Mutating a nanobody against a bacterial H-NS protein

The target was an H-NS histone family protein from bacteria, possibly a single domain of it: MPLDELWKLHGEVITALASSMEAQKLELQKRLDELGVRFGGSPKDVPQPRPYPKVLPKFRNPESSAETWSGRGRQPHWVLLLLARGGSLDDCRIQ

The starting nanobody, numbered sequentially along its chain, was: QVQLQESGGGLVQPGGSLRLSCAASGTLIADYILGWYRQAPGKERELVASITSDGGPAYAESVEGRFTISRDNVKNTLYLQMNSLKPEDTAMYYCRDNNHSSWGQGTQVTVSS

Backbone model:
């Protein structure tokens, strides 16, 4: 297969993948609407989904017991310092 | 215990790109906090990038904007996309399970004109 056709095929694959992901996103949004879950609104004729559980702290800074982290989302500066010094998060785990 | 295998290193000119892979086996890494580290000759090993289980990345200042850490939990694999490479990026690159302190064997990246 010529190189030019390989590049064209690569572009077509990327385009098809992007379209497939957008179609899946739209289908998930449709299913959420059918279940009565909306940003900014709550349909009255279906049960409300459960609230997500509270995210609890999972790790504690050994050098400052007031600093904790859930292990999710953005990494706190104390975590990045710990990791930069070769520390391991299992050593900081809250029971 | 997780076993980690790096690949994708090599020789590249300044301004070039490489994509490192770290394949994990022995356990699923979906809940792990993972990182890339590097060690240049005569220097201490340094953190390059770290990623949480839900995909939250963090980067060293020296690589911010040029490197992208990502993960594919289906393939049980960690990635580092390195763009705009500089001679200062020359090092052995290691992936690490930051929960249990398991290390890969490393892959060499050399940036030279």
């Amino acid at each position: 297969m010529p190189l030019d056709e390989l590049w064209k095929l690569h572009g077509e694959v990327i385009t098809a993948l992007a379209s497939s992901m957008e179609a899946q996103k739209l289908e998930l949004q449709k299913r959420l609407d059918e279940l009565g879950v909306r940003f900014g609104g709550s349909p009255k004729d279906v049960p409300q989904p459960r609230p997500y559980p509270k995210v609890l702290p999972k790790f504690r800074n050994p050098e400052s017991s007031a600093e904790t982290w859930s292990g999710r989302g953005r990494q706190p500066h104390w975590v990045l310092l710990l990791l930069a010094r070769g520390g391991s998060l299992d050593d900081c785990r809250i029971q | 215990q997780v076993q980690l295998q790096e690949s994708g290193g090599g020789l590249v000119q300044p301004g070039g790109s490489l994509r490192l892979s770290c394949a994990a086996s022995g356990t699923l890494i979906a809940d792990y906090i993972l990182g890339w580290y590097r060690q240049a000759p005569g220097k201490e090993r340094e953190l390059v990038a770290s990623i949480t289980s839900d995909g939250g990345p963090a980067y060293a200042e020296s690589v911010e904007g040029r490197f992208t850490i990502s993960r594919d939990n289906v393939k049980n694999t960690l990635y580092l996309q390195m763009n705009s490479l500089k001679p200062e990026d020359t090092a052995m690159y290691y992936c690490r399970d930051n929960n249990h302190s398991s290390w890969g064997q490393g892959t060499q990246v050399t940036v030279s004109s």

All structures and changes in binding reported here were computed, and none was measured.

Round 1 combined T52I and N98R. The predicted affinity of this variant, set against the starting design as template, came out far behind. In the binder's CDR2, T52 had rested against target W69 and Q75, while N98 in CDR3 had lain against target L83 and hydrogen-bonded backbone to backbone with L89. The variant had no reliable pose, and the two mutations could not be judged separately.

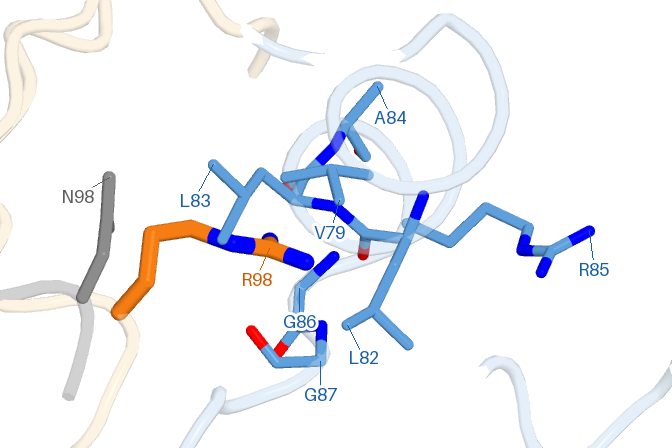
N98R near target L82, L83 and A84, with the old side chain in gray, the new one in orange and target residues in blue. Only one of the repeated predictions is pictured each time, with dashes for its possible hydrogen bonds; the text counts only contacts that most of the models share.

Round 2 paired R96S and N99Y in CDR3. The affinity they conferred was predicted to trail the template's by a wide margin. R96 had hydrogen-bonded to the backbone of target G86 and G87, and the backbone of N99 to target S88 and D90. No dependable pose emerged. Serine was probably too short to stand in for arginine, though the bulky tyrosine may also have contributed.

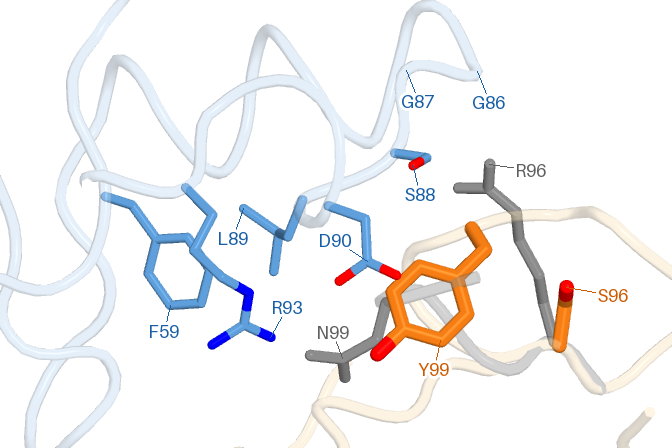
R96S and N99Y beside the target stretch from G86 to D90.

Round 3 made S50R in CDR2, which sharply lowered predicted affinity. S50 had hydrogen-bonded to target Q75 through both backbone and side chain. The variant could not be placed with confidence, suggesting that arginine was too large for a site suited to a small hydroxyl group.

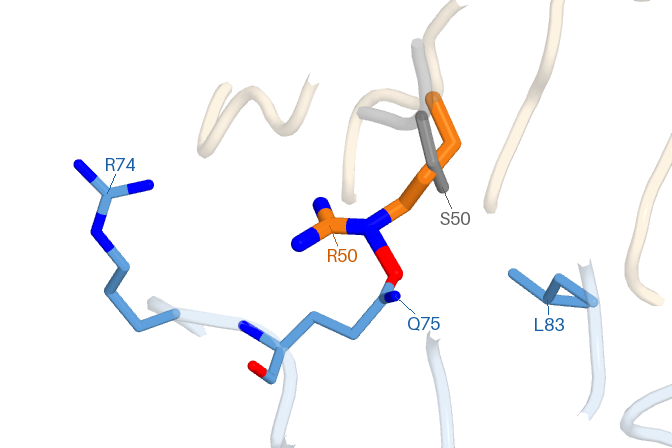
S50R with target R74, Q75 and L83.

In round 4, the modelled affinity of the N98I and N99K variant came out well behind the template's. The two asparagines had formed CDR3's backbone pairing with target L89 and D90. Lysine might in principle have attracted D90, but no trustworthy pose was found, and neither mutation could be singled out.

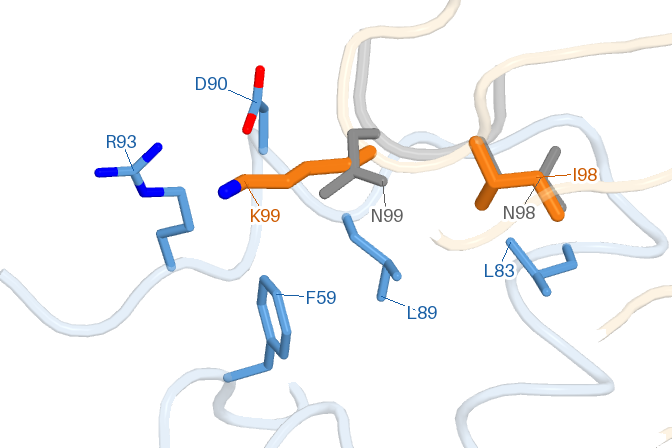
N98I and N99K near target L83, L89 and D90.

Round 5 tested N98D alone, and the predicted affinity it conferred trailed the template's. The pose again became uncertain. Aspartate is nearly the shape of asparagine, so the likely cost was a negative charge where the neutral amide had lain against hydrophobic target L83.

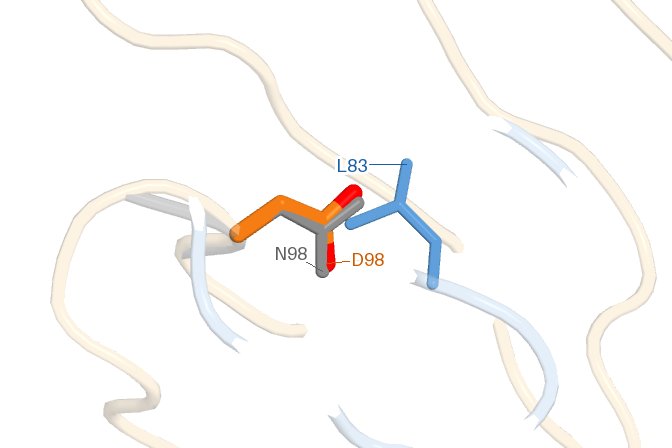
N98D beside target L83.

Round 6 made T52N, which lowered predicted affinity and left the binding geometry unresolved. Threonine's compact branch, with a methyl and a hydroxyl, may have suited the ring of target W69 and the polar Q75 better than the longer amide did.

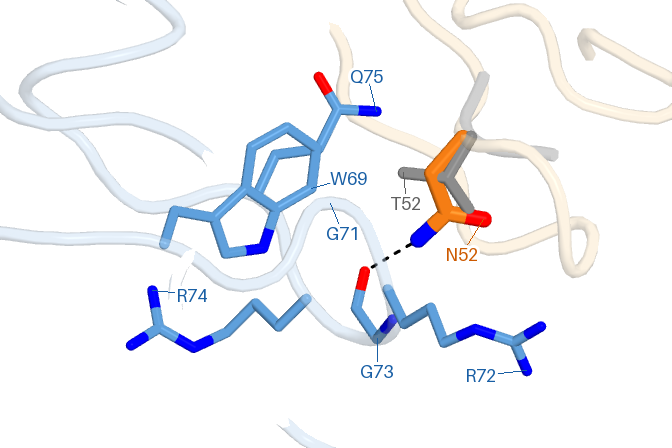
T52N with target W69 and the loop from G71 to Q75.

In round 7, the computed affinity of the A30D variant came out about even with the template's. Neither residue at this CDR1 position kept a steady contact with the target. Binder I33 picked up a contact with target F59, to no evident benefit, and the mutation was not kept.

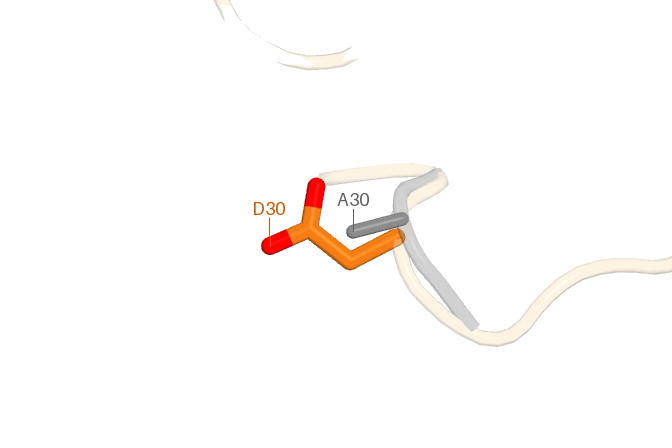
A30D, with no target residue close enough to show.

Round 8 tested R96N, whose expected affinity fell far short of the template's, with no credible pose. Arginine's long side chain can offer several hydrogen bonds to backbone carbonyls, such as those of target G86 and G87. Asparagine is also a donor, but probably lacked the reach and the positive charge.

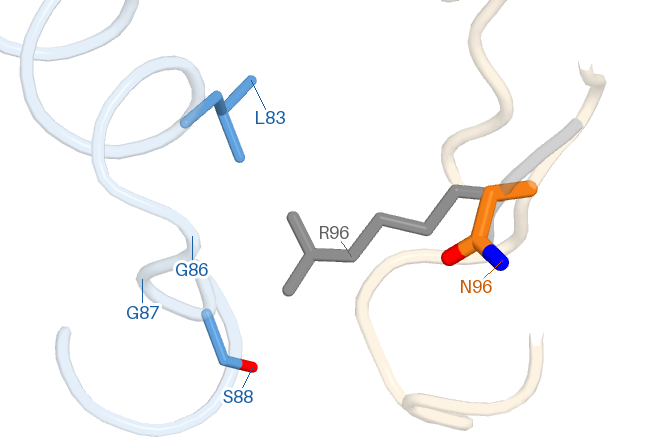
R96N near target L83, G86, G87 and S88.

Round 9 made S50L, which cut predicted affinity steeply. No pose could be trusted, and leucine had no way to replace serine's side-chain hydrogen bond to target Q75. Since a charged and a hydrophobic replacement had fared alike, the position seemed to need something small and polar.

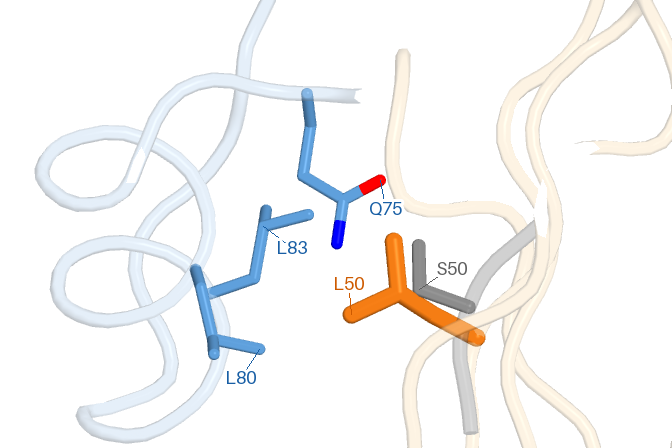
S50L with target Q75, L80 and L83.

Round 10 combined I33L in CDR1 with G56N in CDR2. The predicted affinity of this variant came out ahead, and it became the template. I33 had packed against target W69 and L89, whereas L33 lay against L83 and L89. N56 kept glycine's backbone hydrogen bond to target Q75 and added contact with G73, and binder N99 now touched target L89. A closer fit to the two leucines or fuller coverage of the target loop could each have helped; the pairing left the credit undivided.

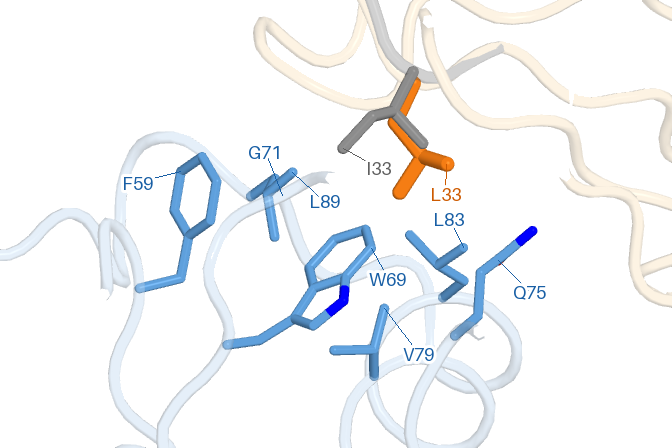
I33L among target F59, W69, L83 and L89.

In round 11, the affinity conferred by N99T was predicted to exceed the template's, and the mutation was carried forward. T99 retained the backbone pairing with target D90 but gave up asparagine's contact with L89, so the contacts did not explain the gain. Threonine's preference for an extended backbone might have steadied the pairing.

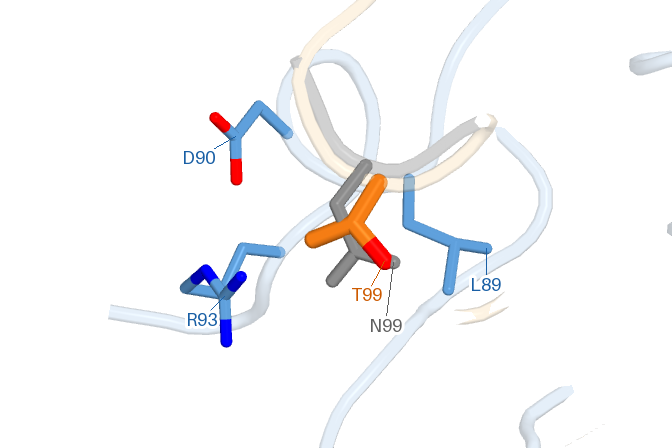
N99T near target L89, D90 and R93.

Round 12 put A30D on the updated template, where it left predicted affinity essentially unchanged. The position still made no lasting contact, so the added charge apparently had nothing on the target to act on. Alanine stayed.

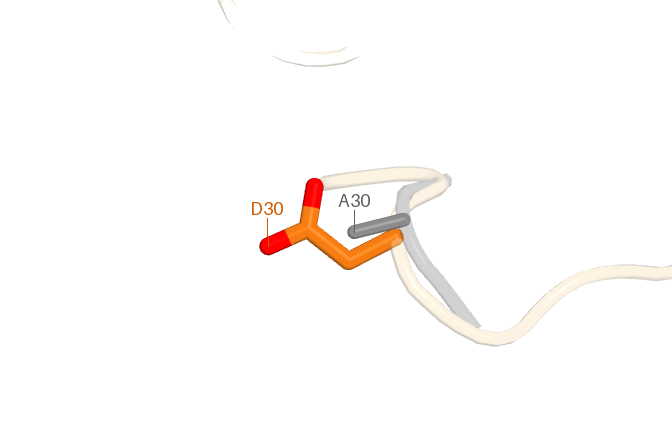
A30D in the updated template, with no target residue near enough to draw.

In round 13, the modelled affinity of the P57A variant came out level with the template's. Proline and alanine both only grazed target Q75, and neighbouring binder N56 gained a contact with target R74. The rigid ring seemed dispensable in CDR2, but removing it brought no advantage and P57 was retained.

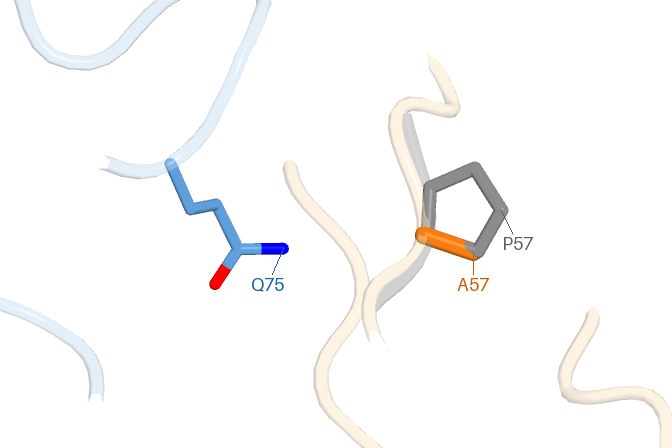
P57A beside target Q75.

Round 14 paired D31S with S50L, and their predicted affinity trailed the template's badly. D31 in CDR1 had made no steady contact, whereas S50 had been hydrogen-bonded to target Q75. No reliable pose was obtained. S50L had done the same alone in round 9, making it the likelier cause.

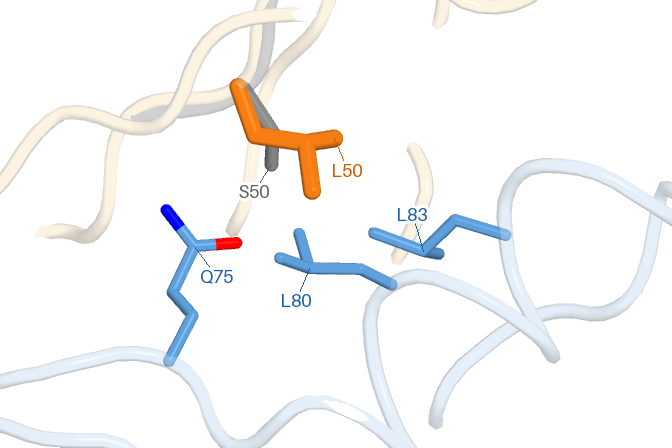
S50L in the updated template, with target Q75, L80 and L83.

Round 15 made R96A and N98L, which greatly lowered predicted affinity. A96 lost the hydrogen bonds to target G86 and G87. L98 still lay against target L83 but lost the backbone pairing with L89. Binder T99 now bonded to target S88 and L89, while binder H100 lost its bond to D90, suggesting that CDR3 had slipped along the target. Framework L47 also shifted from target A84 to L83. The new contacts evidently did not compensate, though the loss could not be assigned to one mutation.

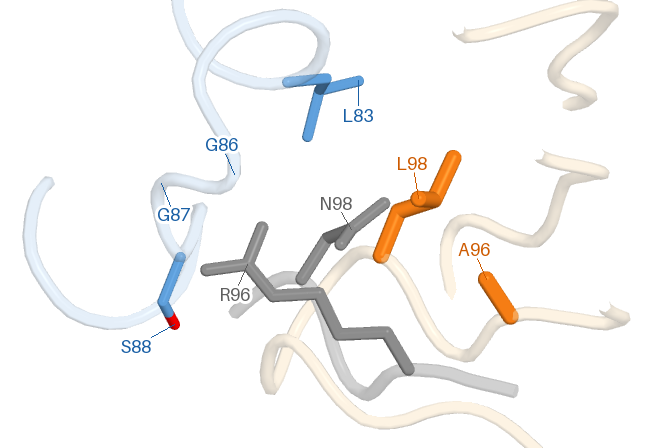
R96A and N98L near target L83, G86, G87 and S88.

In round 16, the computed affinity of the I51H and A58L variant came out far behind the template's. Binder position 51 only brushed target Q75 before and after. A58 had rested on target L80, and L58 touched Q75 as well, while binder L47 lost its contact with target A84. The larger leucine may have propped the surfaces apart, or histidine may have disturbed the base of CDR2, where isoleucine usually points into the nanobody's core.

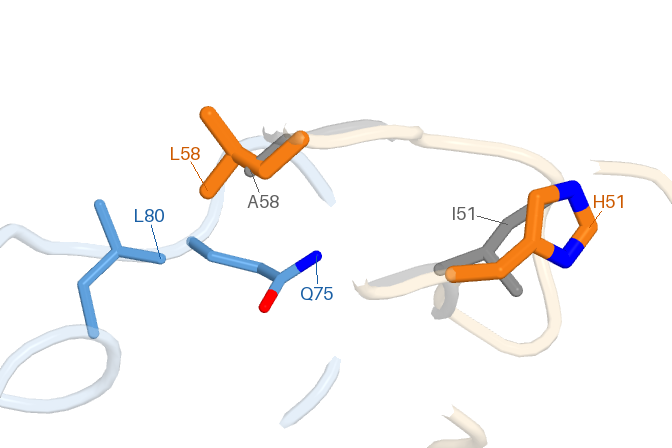
I51H and A58L with target Q75 and L80.

Round 17 tested N98T, and the affinity it conferred was predicted to lie far below the template's. T98 kept both the packing against target L83 and the backbone pairing with L89, and binder R96 even added packing against target G86. The contacts did not account for the drop. With every replacement at 98 having fared worse, asparagine may have been supporting the shape of CDR3.

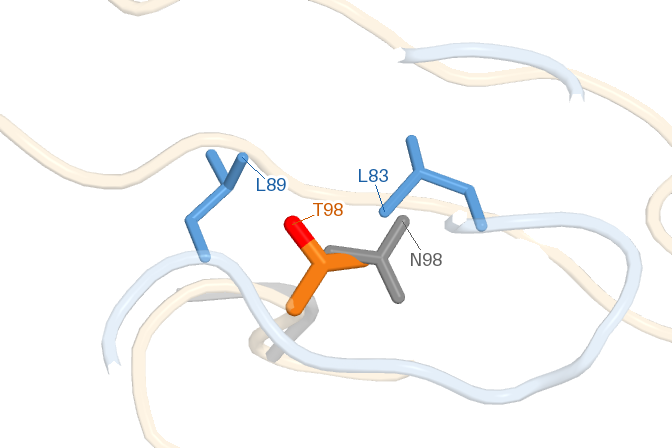
N98T with target L83 and L89.

Round 18 made Y32L in CDR1, which raised predicted affinity and was kept. Neither tyrosine nor leucine touched the target steadily, so any effect was presumably indirect, perhaps through the positioning of neighbouring binder L33.

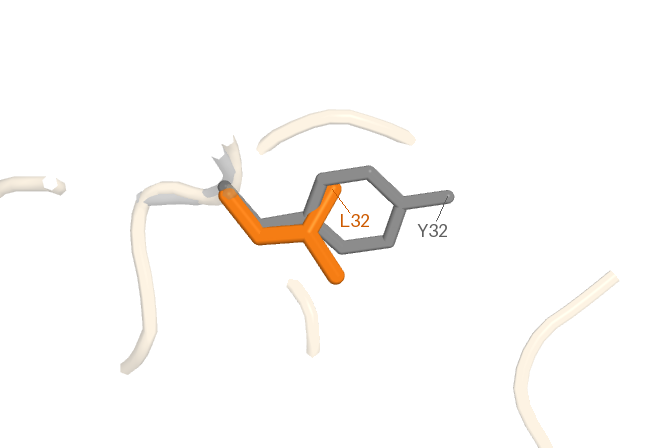
Y32L, with no target residue close enough to show.

The best design overall carried Y32L, I33L, G56N and N99T. It was predicted to bind far better than the start, with moderate confidence in the modelled interface.

Its sequence was: QVQLQESGGGLVQPGGSLRLSCAASGTLIADLLLGWYRQAPGKERELVASITSDGNPAYAESVEGRFTISRDNVKNTLYLQMNSLKPEDTAMYYCRDNTHSSWGQGTQVTVSS

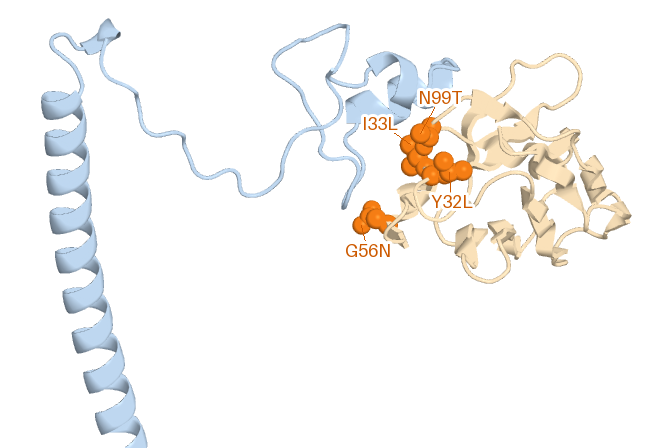
The final complex, with the target in pale blue, the binder in pale orange and the mutated side chains as orange spheres.

The predictions favored a binder that met the target's R72 to Q75 loop with compact, polar CDR2 side chains. S50 hydrogen-bonded to Q75, T52 rested on W69 and Q75, D54 engaged R72 and G73, and N56 touched G73 while bonding to Q75 through its backbone. The target's hydrophobic L80, L83, A84 and L89 were covered by binder L33, Y37, L47 and a small A58, with Y37 also bonding to the L83 backbone. Along target G86 to D90, the models preferred a long, positive donor at binder R96, a neutral amide at N98 and threonine at 99, the latter two pairing backbones with L89 and D90, while H100 also bonded to D90.

They disfavored bulk at binder position 50, shorter side chains at 96, the replacements tried for T52 and N98, and I51H combined with A58L. A30D and P57A made little difference, while leucine at 32 was preferred despite making no steady contact. Extra contacts alone were a poor guide to predicted binding, and the favored changes were modest ones that preserved the hydrogen bonds to Q75, G86, G87, L89 and D90 on the target.